Editing a nanobody against a Treponema helix-turn-helix protein

The target was a helix-turn-helix domain protein from Treponema, possibly a single domain of it: MEKLKIIVGDNIRRLRREYGWTQAYVAENLGVTAPFLTMIESGQRGMSLDLIEKLSELFDVPAASFFVQYSDTSAGVSRQELAALKKRLTLKMIKVIEETLSETNT

The starting binder was a 115-residue nanobody: QVQLVESGGGLVQAGGSLRLSCAASGFPFERVFMAWYRQAPGKEREWVAAINPSGDRTKYADSVKGRFTISRDNAKNTVYLQMNSLKPEDTAVYYCYVYDGREYWGQGTQVTVSA

Predicted structure:
């Protein structure tokens, strides 16, 4: 079972339970079957980018949120996770700046 | 150690209003979603509304949109449900709900709407 499918499935289950929704309710809003959603949440099945976009709209979160692994049982981003995210975003911004500047040489 | 205590239920005539409160303790209230459910006699428990941790995003069941408003006061660790234009079909036990690693439910507060 792929680690990424487990992370995505865990995030979907967590968000669904945070809203207090059943699997049947979410499946109906997505236009899929409840067993299919169960397989997604357990990490047994992947999903299309179109379905990820529908979930992003339904849960009102960025699609990237589904790919973030949480180590603690928290409804929000912990202070440690926020600091790590800020550091990762800073490094990505530096990389984009460096790549942009290197494009001016040739 | 998680506690959810609902209050504010009662008997009200159709067209009337009630405001429910849920006092929460035993978890970092400001970091969790909060939700309301209801259960009418002989029916399954039904989701009513949810609110995100900061309180700026809300969602409602179609049956209550435009009539009910969920809100929260993170300083008081309390979530509210303002219920306006009440109908007899709103008669139910109303439950406060939170998920924080597992599901927690309050004991419920009865709302009865007479014709």
């Amino acid at each position: 079972m792929e680690k990424l499918k487990i992370i995505v499935g865990d995030n979907i289950r967590r968000l669904r339970r945070e809203y207090g929704w059943t699997q049947a309710y979410v499946a109906e809003n997505l236009g899929v079957t409840a067993p299919f959603l169960t397989m997604i949440e357990s990490g047994q099945r992947g999903m299309s980018l179109d379905l990820i976009e529908k979930l992003s709209e339904l849960f009102d979160v960025p699609a990237a949120s589904f790919f973030v692994q949480y180590s603690d049982t928290s409804a929000g981003v912990s202070r440690q996770e926020l600091a790590a995210l800020k550091k990762r975003l800073t490094l990505k911004m530096i990389k984009v700046i460096e790549e942009t500047l290197s494009e001016t040489n040739t | 150690q998680v506690q959810l205590v609902e209050s504010g239920g009662g008997l009200v005539q159709a067209g009337g209003s009630l405001r429910l409160s849920c006092a929460a303790s035993g978890f970092p209230f400001e970091r969790v979603f909060m939700a309301w459910y209801r259960q009418a006699p002989g029916k399954e428990r039904e989701w009513v509304a949810a609110i995100n941790p900061s309180g700026d995003r809300t969602k409602y069941a179609d049956s209550v949109k435009g009539r009910f408003t969920i809100s929260r006061d993170n300083a008081k660790n309390t979530v509210y449900l303002q219920m306006n234009s009440l109908k007899p079909e709103d008669t139910a036990v109303y439950y406060c709900y939170v998920y924080d690693g597992r599901e927690y439910w309050g004991q419920g507060t009865q709302v009865t709407v007479s014709a």

The target site comprised helical residues R14, L15, R17, E18, Y19, Y25 and E57 to F59, with loop residues G20, W21, D60 and V61. Numbering is sequential along each chain and follows no antibody scheme. All structures and binding effects were computed and would need experimental confirmation.

Initially, the binder's F33, A50 and K59 gathered around target Y19, while framework residues Y37 and W47 hydrogen-bonded to the target backbone at G20 and Y19, respectively. Each mutant was built on and compared with the best design so far, called the reference.

The first mutant, V32H+N52R+D100L, changed one residue in each binding loop (CDR), none in steady contact with the target. With these edits in place, predicted binding was stronger, and the mutant became the reference. R52 hydrogen-bonded to the backbone of target D60, and binder W47 gained packing against target G20. H32 and L100 made no lasting contact, so arginine's reach was a plausible explanation, though not isolated here.

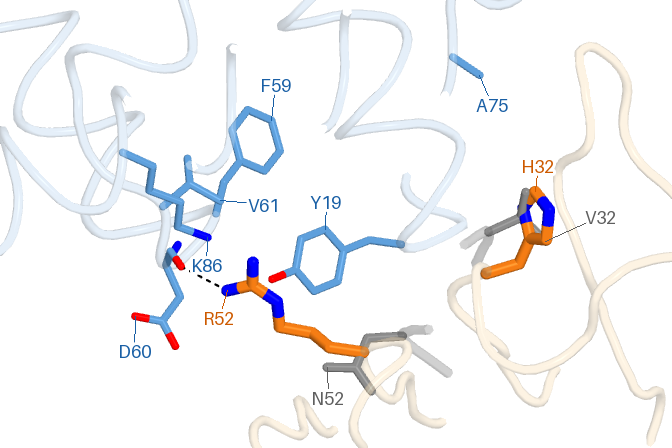
N52R and V32H with target residues including Y19, F59 and D60; old side chains are gray, new ones orange and target residues blue. In every panel, a dashed line is a polar contact in that particular model; only those that persist from model to model count as bonds in the text.

Y97I+Y99K replaced two CDR3 tyrosines: Y97 bonded to the backbone of target R17 and lay against G20, while Y99 rested on R17 and E18. The pair was predicted to disfavor binding strongly. No reliable pose emerged, perhaps because neither replacement could cover the helix end as an aromatic ring did.

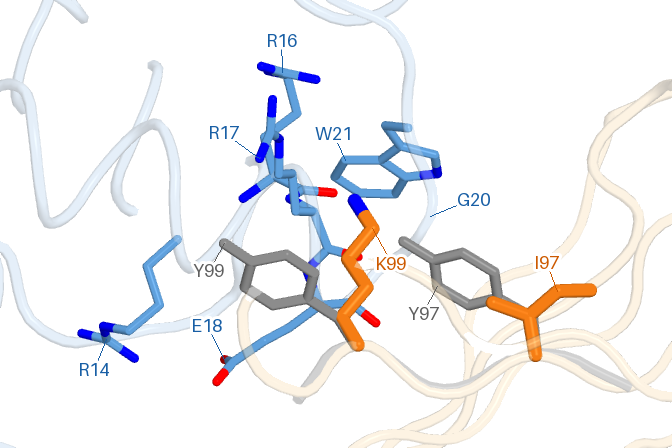
Y99K and Y97I overlaid on the reference pose, near target R17, E18 and G20.

P28T+D56I altered CDR1 and CDR2 residues that lacked steady target contacts. The edits appeared to leave predicted affinity higher and were carried forward. Neither new residue engaged the target, but binder R52 gained hydrogen bonds to target Y19 and the F59 backbone, suggesting an indirect effect on loop placement.

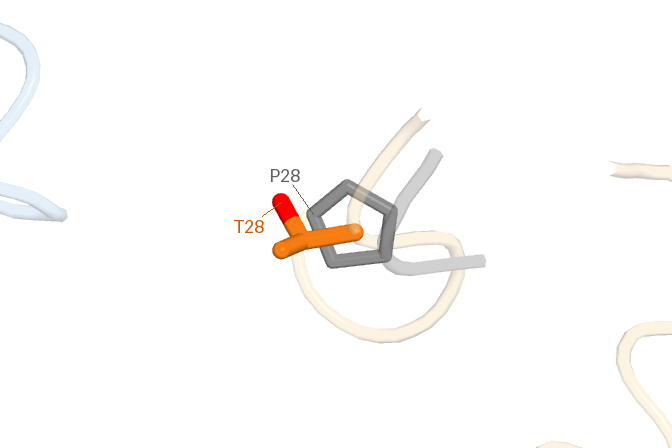
P28T, with no target residue close enough to draw.

R52S removed the CDR2 arginine, which now hydrogen-bonded to target Y19 and the F59 and D60 backbone, and formed a salt bridge with D60. After this edit, computed affinity was far lower. The complex could not be placed confidently; serine was probably too short to span those partners.

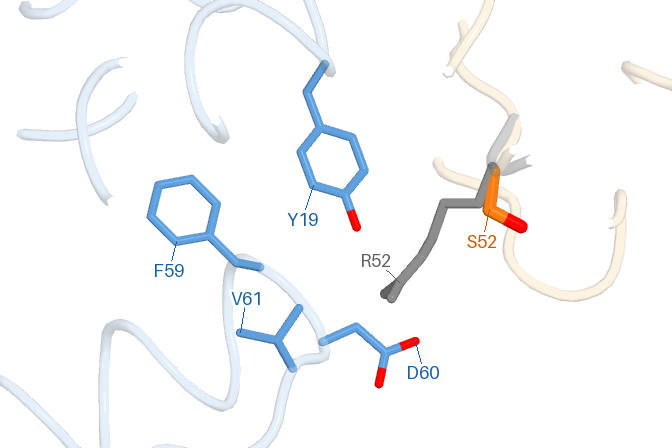
R52S overlaid on the reference pose, near target Y19, F59 and D60.

R52N exchanged the same arginine for the original asparagine. Following this edit, modelled binding was greatly reduced, with no dependable pose. An amide presumably could not replace the long, charged hydrogen-bond donor, although the starting design had docked with asparagine here.

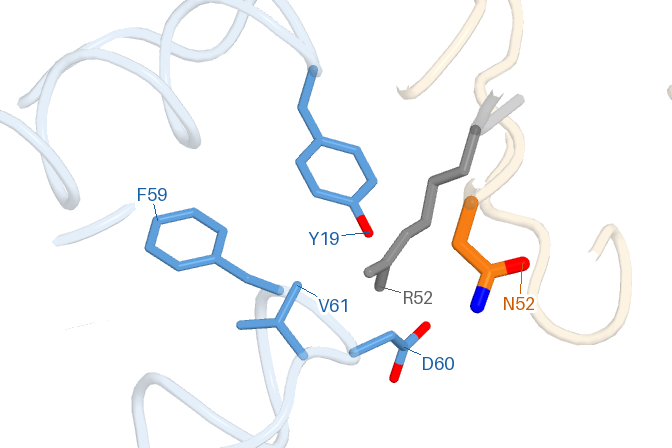
R52N beside target Y19, F59 and D60.

F33M changed the CDR1 ring lying against target E18 and Y19. Introduced into the reference, it impaired predicted binding. Methionine kept both contacts, but binder W47 and R52 lost their hydrogen bonds to target Y19, and W47 left G20, while binder Y37 gained a bond to the Y19 backbone. A flexible chain may have seated Y19 less precisely than a rigid ring.

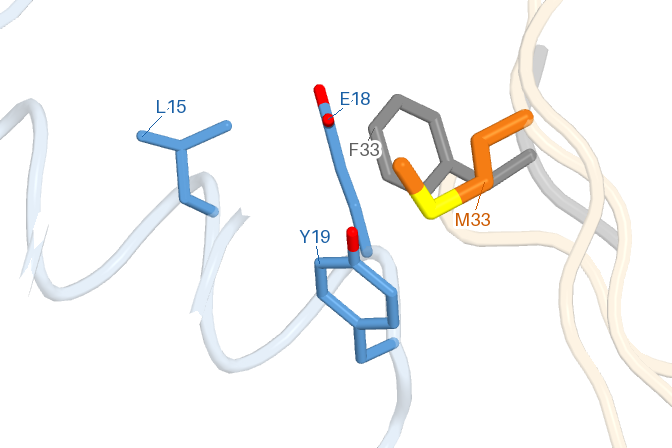
F33M beside target L15, E18 and Y19.

E30S removed a CDR1 charge with no steady target partner. With it in place, expected binding was about the same, and the reference stood. Serine likewise made no lasting contact, consistent with a position outside the interface.

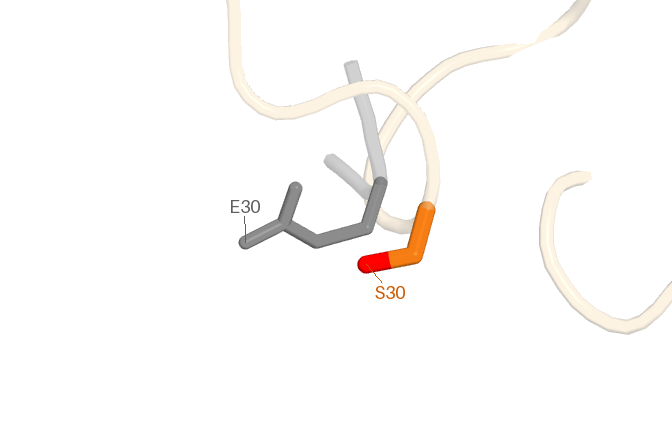
E30S, with no target residue close enough to draw.

F33I+R57Y+K59W changed the ring on target E18 and Y19 and two CDR2 residues. R57 had paired with target D60, and K59 had lain against Y19 and W21 while bonding to the L58 backbone. The combination heavily disfavored modelled binding and gave no trustworthy pose. Lost positive charge or added bulk could have been responsible.

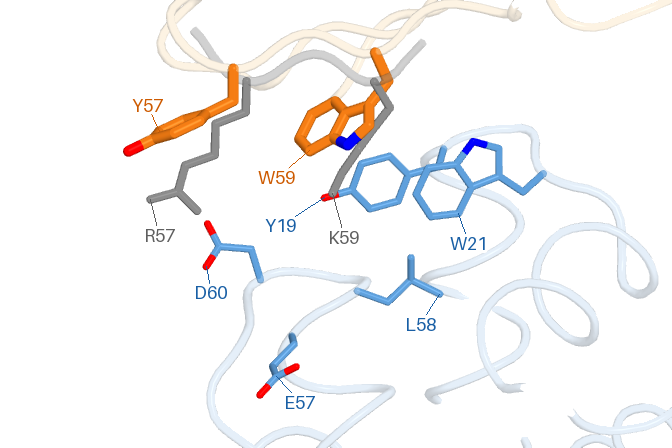
K59W and R57Y near target Y19, W21, L58 and D60.

R31Q+R52Y replaced a CDR1 arginine that grazed target T73 and the arginine linking target Y19, F59 and D60. The pair appeared to leave predicted affinity far lower, without a convincing pose. Tyrosine probably could not reproduce R52's hydrogen bonds, though R31Q may also have contributed.

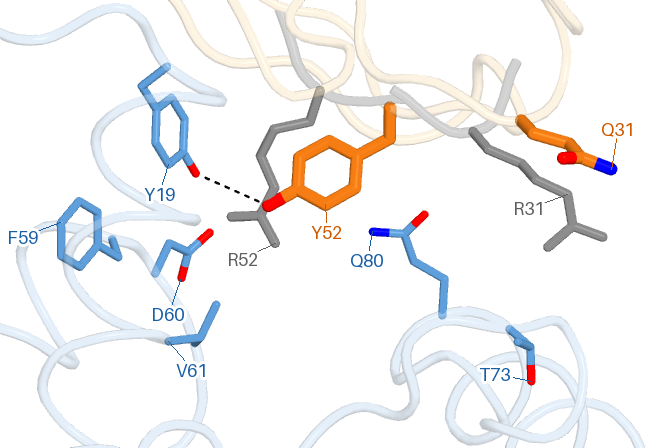
R52Y and R31Q with target Y19, F59, D60 and T73.

E30S+F33I+I56D changed two noncontacting positions and the ring on target E18 and Y19. After these edits, computed affinity was lower. Isoleucine retained that packing, but R52 lost its backbone bond and salt bridge to target D60, and W47 lost contact with G20. Either the branched side chain or the restored D56 charge might have disturbed R52.

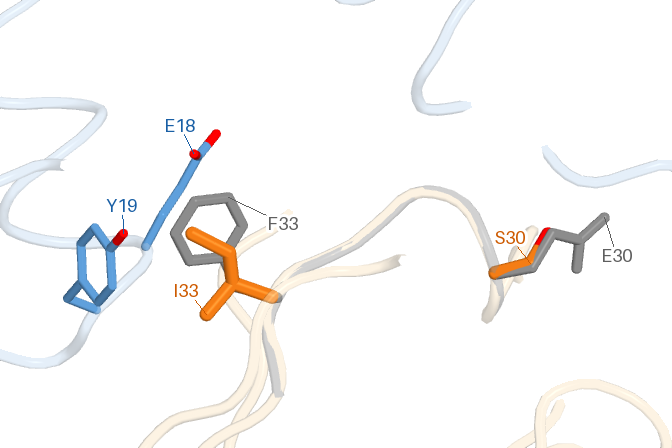
F33I and E30S near target E18 and Y19, with the reference overlaid on the mutant pose.

F33Y+R57Y added a hydroxyl to that same ring and removed an arginine paired with target D60. Following these edits, predicted binding was sharply reduced. No reliable pose remained to distinguish a poorly accommodated hydroxyl from a lost salt bridge.

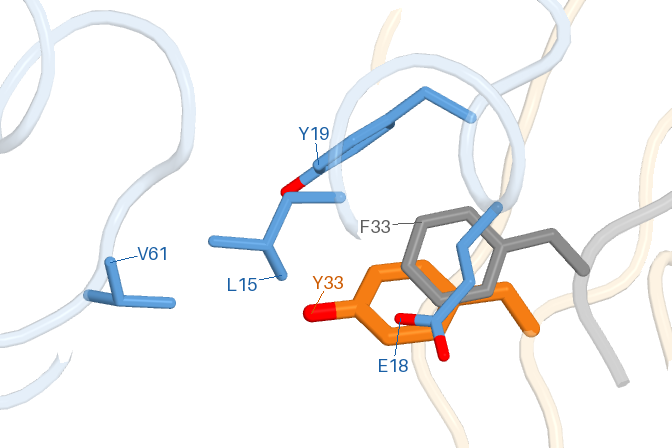
F33Y beside target L15, E18, Y19 and V61.

F33N put a small amide in place of the ring on target E18 and Y19. Introduced alone, it severely impaired modelled binding. Asparagine touched E18 but no longer Y19, and binder W47 lost its packing on target G20. Position 33 apparently needed enough nonpolar surface to reach the target tyrosine.

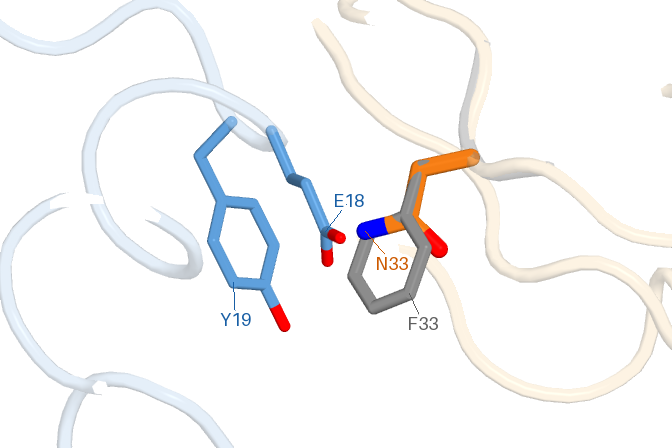
F33N near target E18 and Y19, with the reference overlaid on the mutant pose.

A35P+K59H+Y99R altered an alanine brushing target Y19, the lysine contacting Y19, W21 and L58, and the tyrosine on R17 and E18. With these in place, predicted binding was far weaker, and the pose was uncertain. Proline may have distorted the binder's backbone, or the other edits may have spoiled packing.

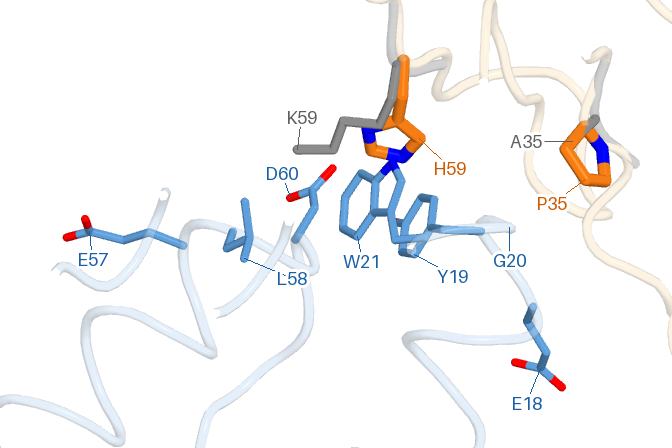
K59H and A35P overlaid on the reference pose, near target Y19, W21 and L58.

F33W+R52W+Y97D changed the ring on target E18 and Y19, the arginine reaching Y19, F59 and D60, and the tyrosine at R17 and G20. Together they strongly disfavored computed binding. No credible pose resulted; crowding by the tryptophans and lost hydrogen bonds were both possible causes.

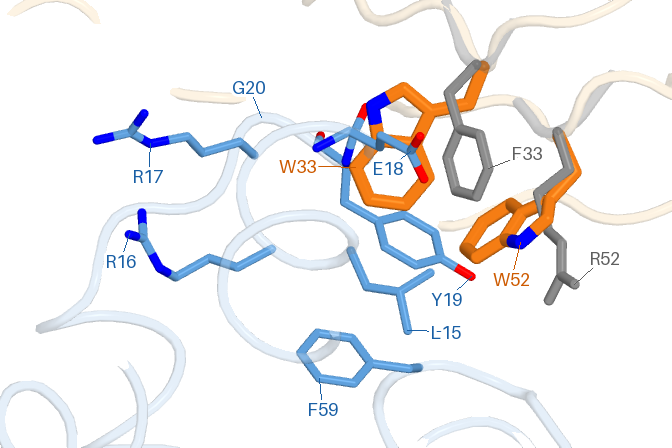
R52W and F33W overlaid on the reference pose, near target E18, Y19 and F59.

R31L replaced the CDR1 arginine that only skimmed target T73. It appeared to leave predicted affinity far lower, with no secure pose. So marginal a contact did not explain the loss.

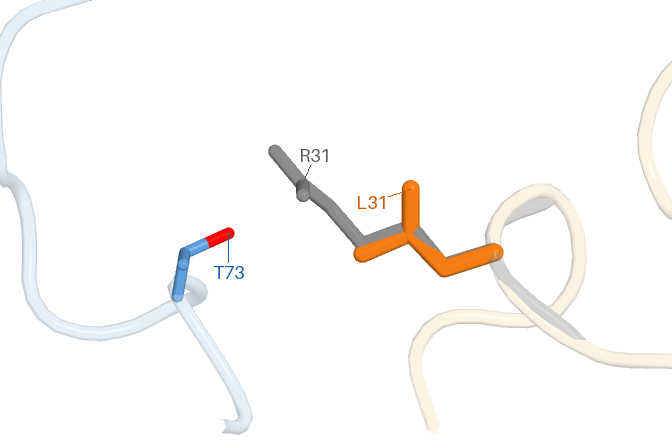
R31L overlaid on the reference pose, near target T73.

S54D added a negative charge at a CDR2 position without steady target contact. After this edit, computed affinity was higher, and the mutant became the reference. D54 found no steady target partner, and binder R52 and R57 both lost their salt bridges to target D60. The contacts did not explain the gain, but suggested that those bridges were dispensable.

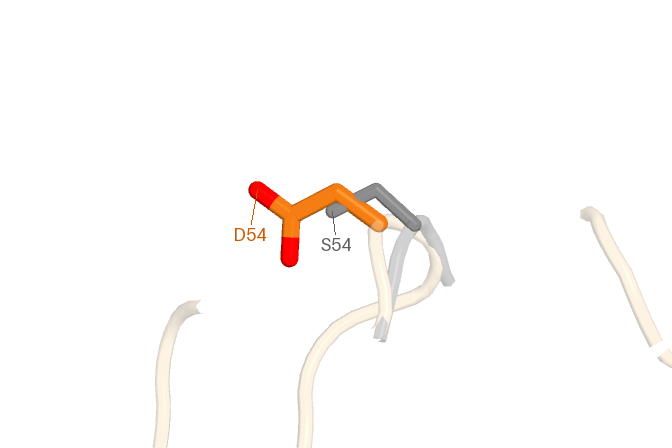
S54D, with no target residue close enough to draw.

E30S+F33I+R52G changed the noncontacting glutamate, the ring on target E18 and Y19, and the arginine engaging Y19, F59 and D60. Following these edits, modelled binding was greatly reduced. I33 kept its packing, but G52 made no steady contact, and binder E103 lost a salt bridge to target R17. Losing the arginine probably mattered most, given the single edits at 52.

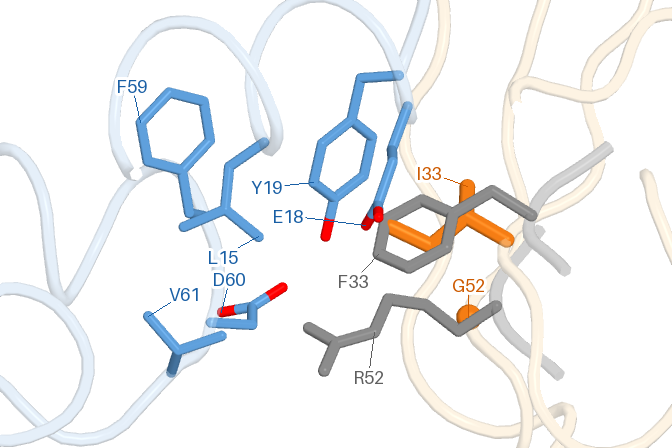
F33I and R52G near target E18, Y19, F59 and D60.

F33T+Y99W shrank the residue on target E18 and Y19 and enlarged the one on R14, R17 and E18. Introduced together, they severely impaired predicted binding. T33 lost Y19, W99 lost R14, and W47 lost G20. Binder R52 exchanged its hydrogen bonds to target Y19 and F59 for a salt bridge with E18, while K59 gained a bond to the target E57 backbone. These new polar contacts apparently could not compensate for disruption around Y19.

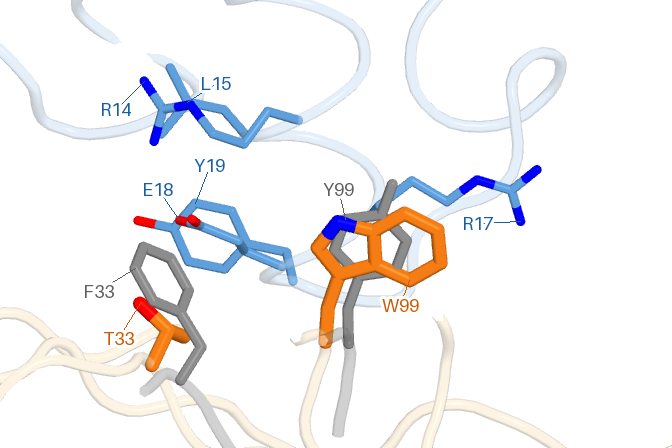
Y99W and F33T near target R14, R17, E18 and Y19.

The best design carried P28T+V32H+N52R+S54D+D56I+D100L and was predicted to bind far better than the start, with moderate confidence in its interface: QVQLVESGGGLVQAGGSLRLSCAASGFTFERHFMAWYRQAPGKEREWVAAIRPDGIRTKYADSVKGRFTISRDNAKNTVYLQMNSLKPEDTAVYYCYVYLGREYWGQGTQVTVSA

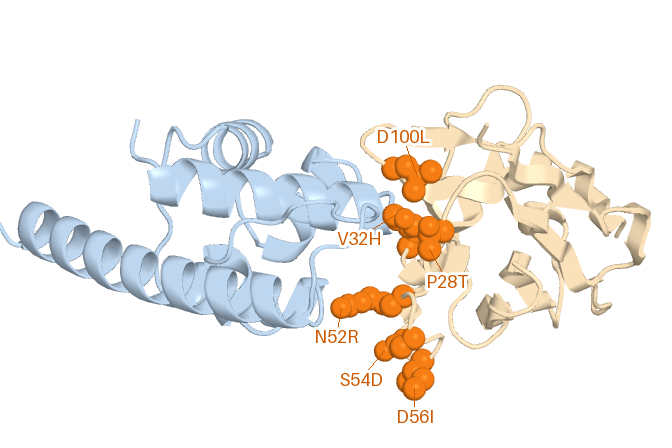
The final complex, with the target pale blue, the binder pale orange and side chains differing from the start as orange spheres.

Overall, the predictions favored a binder that surrounded target Y19 and hydrogen-bonded to nearby backbone. The clearest preferences were phenylalanine at 33, for flat nonpolar packing, and arginine at 52, to reach Y19 and the F59 and D60 backbone. Aromatic Y97 and Y99 covered the target helix end, while long, basic R57 and K59 reached the backbone at D60 and L58, though these four were edited only in combinations. Binder Y37, W47, A50 and E103 completed the interface and were never varied.

The predictions argued against shortening R52, replacing F33 with a flexible or small polar residue, or putting leucine at 31. Every gain came from editing positions that had lacked steady contact, so the favored approach was to preserve the contacting side chains and vary the loop residues around them.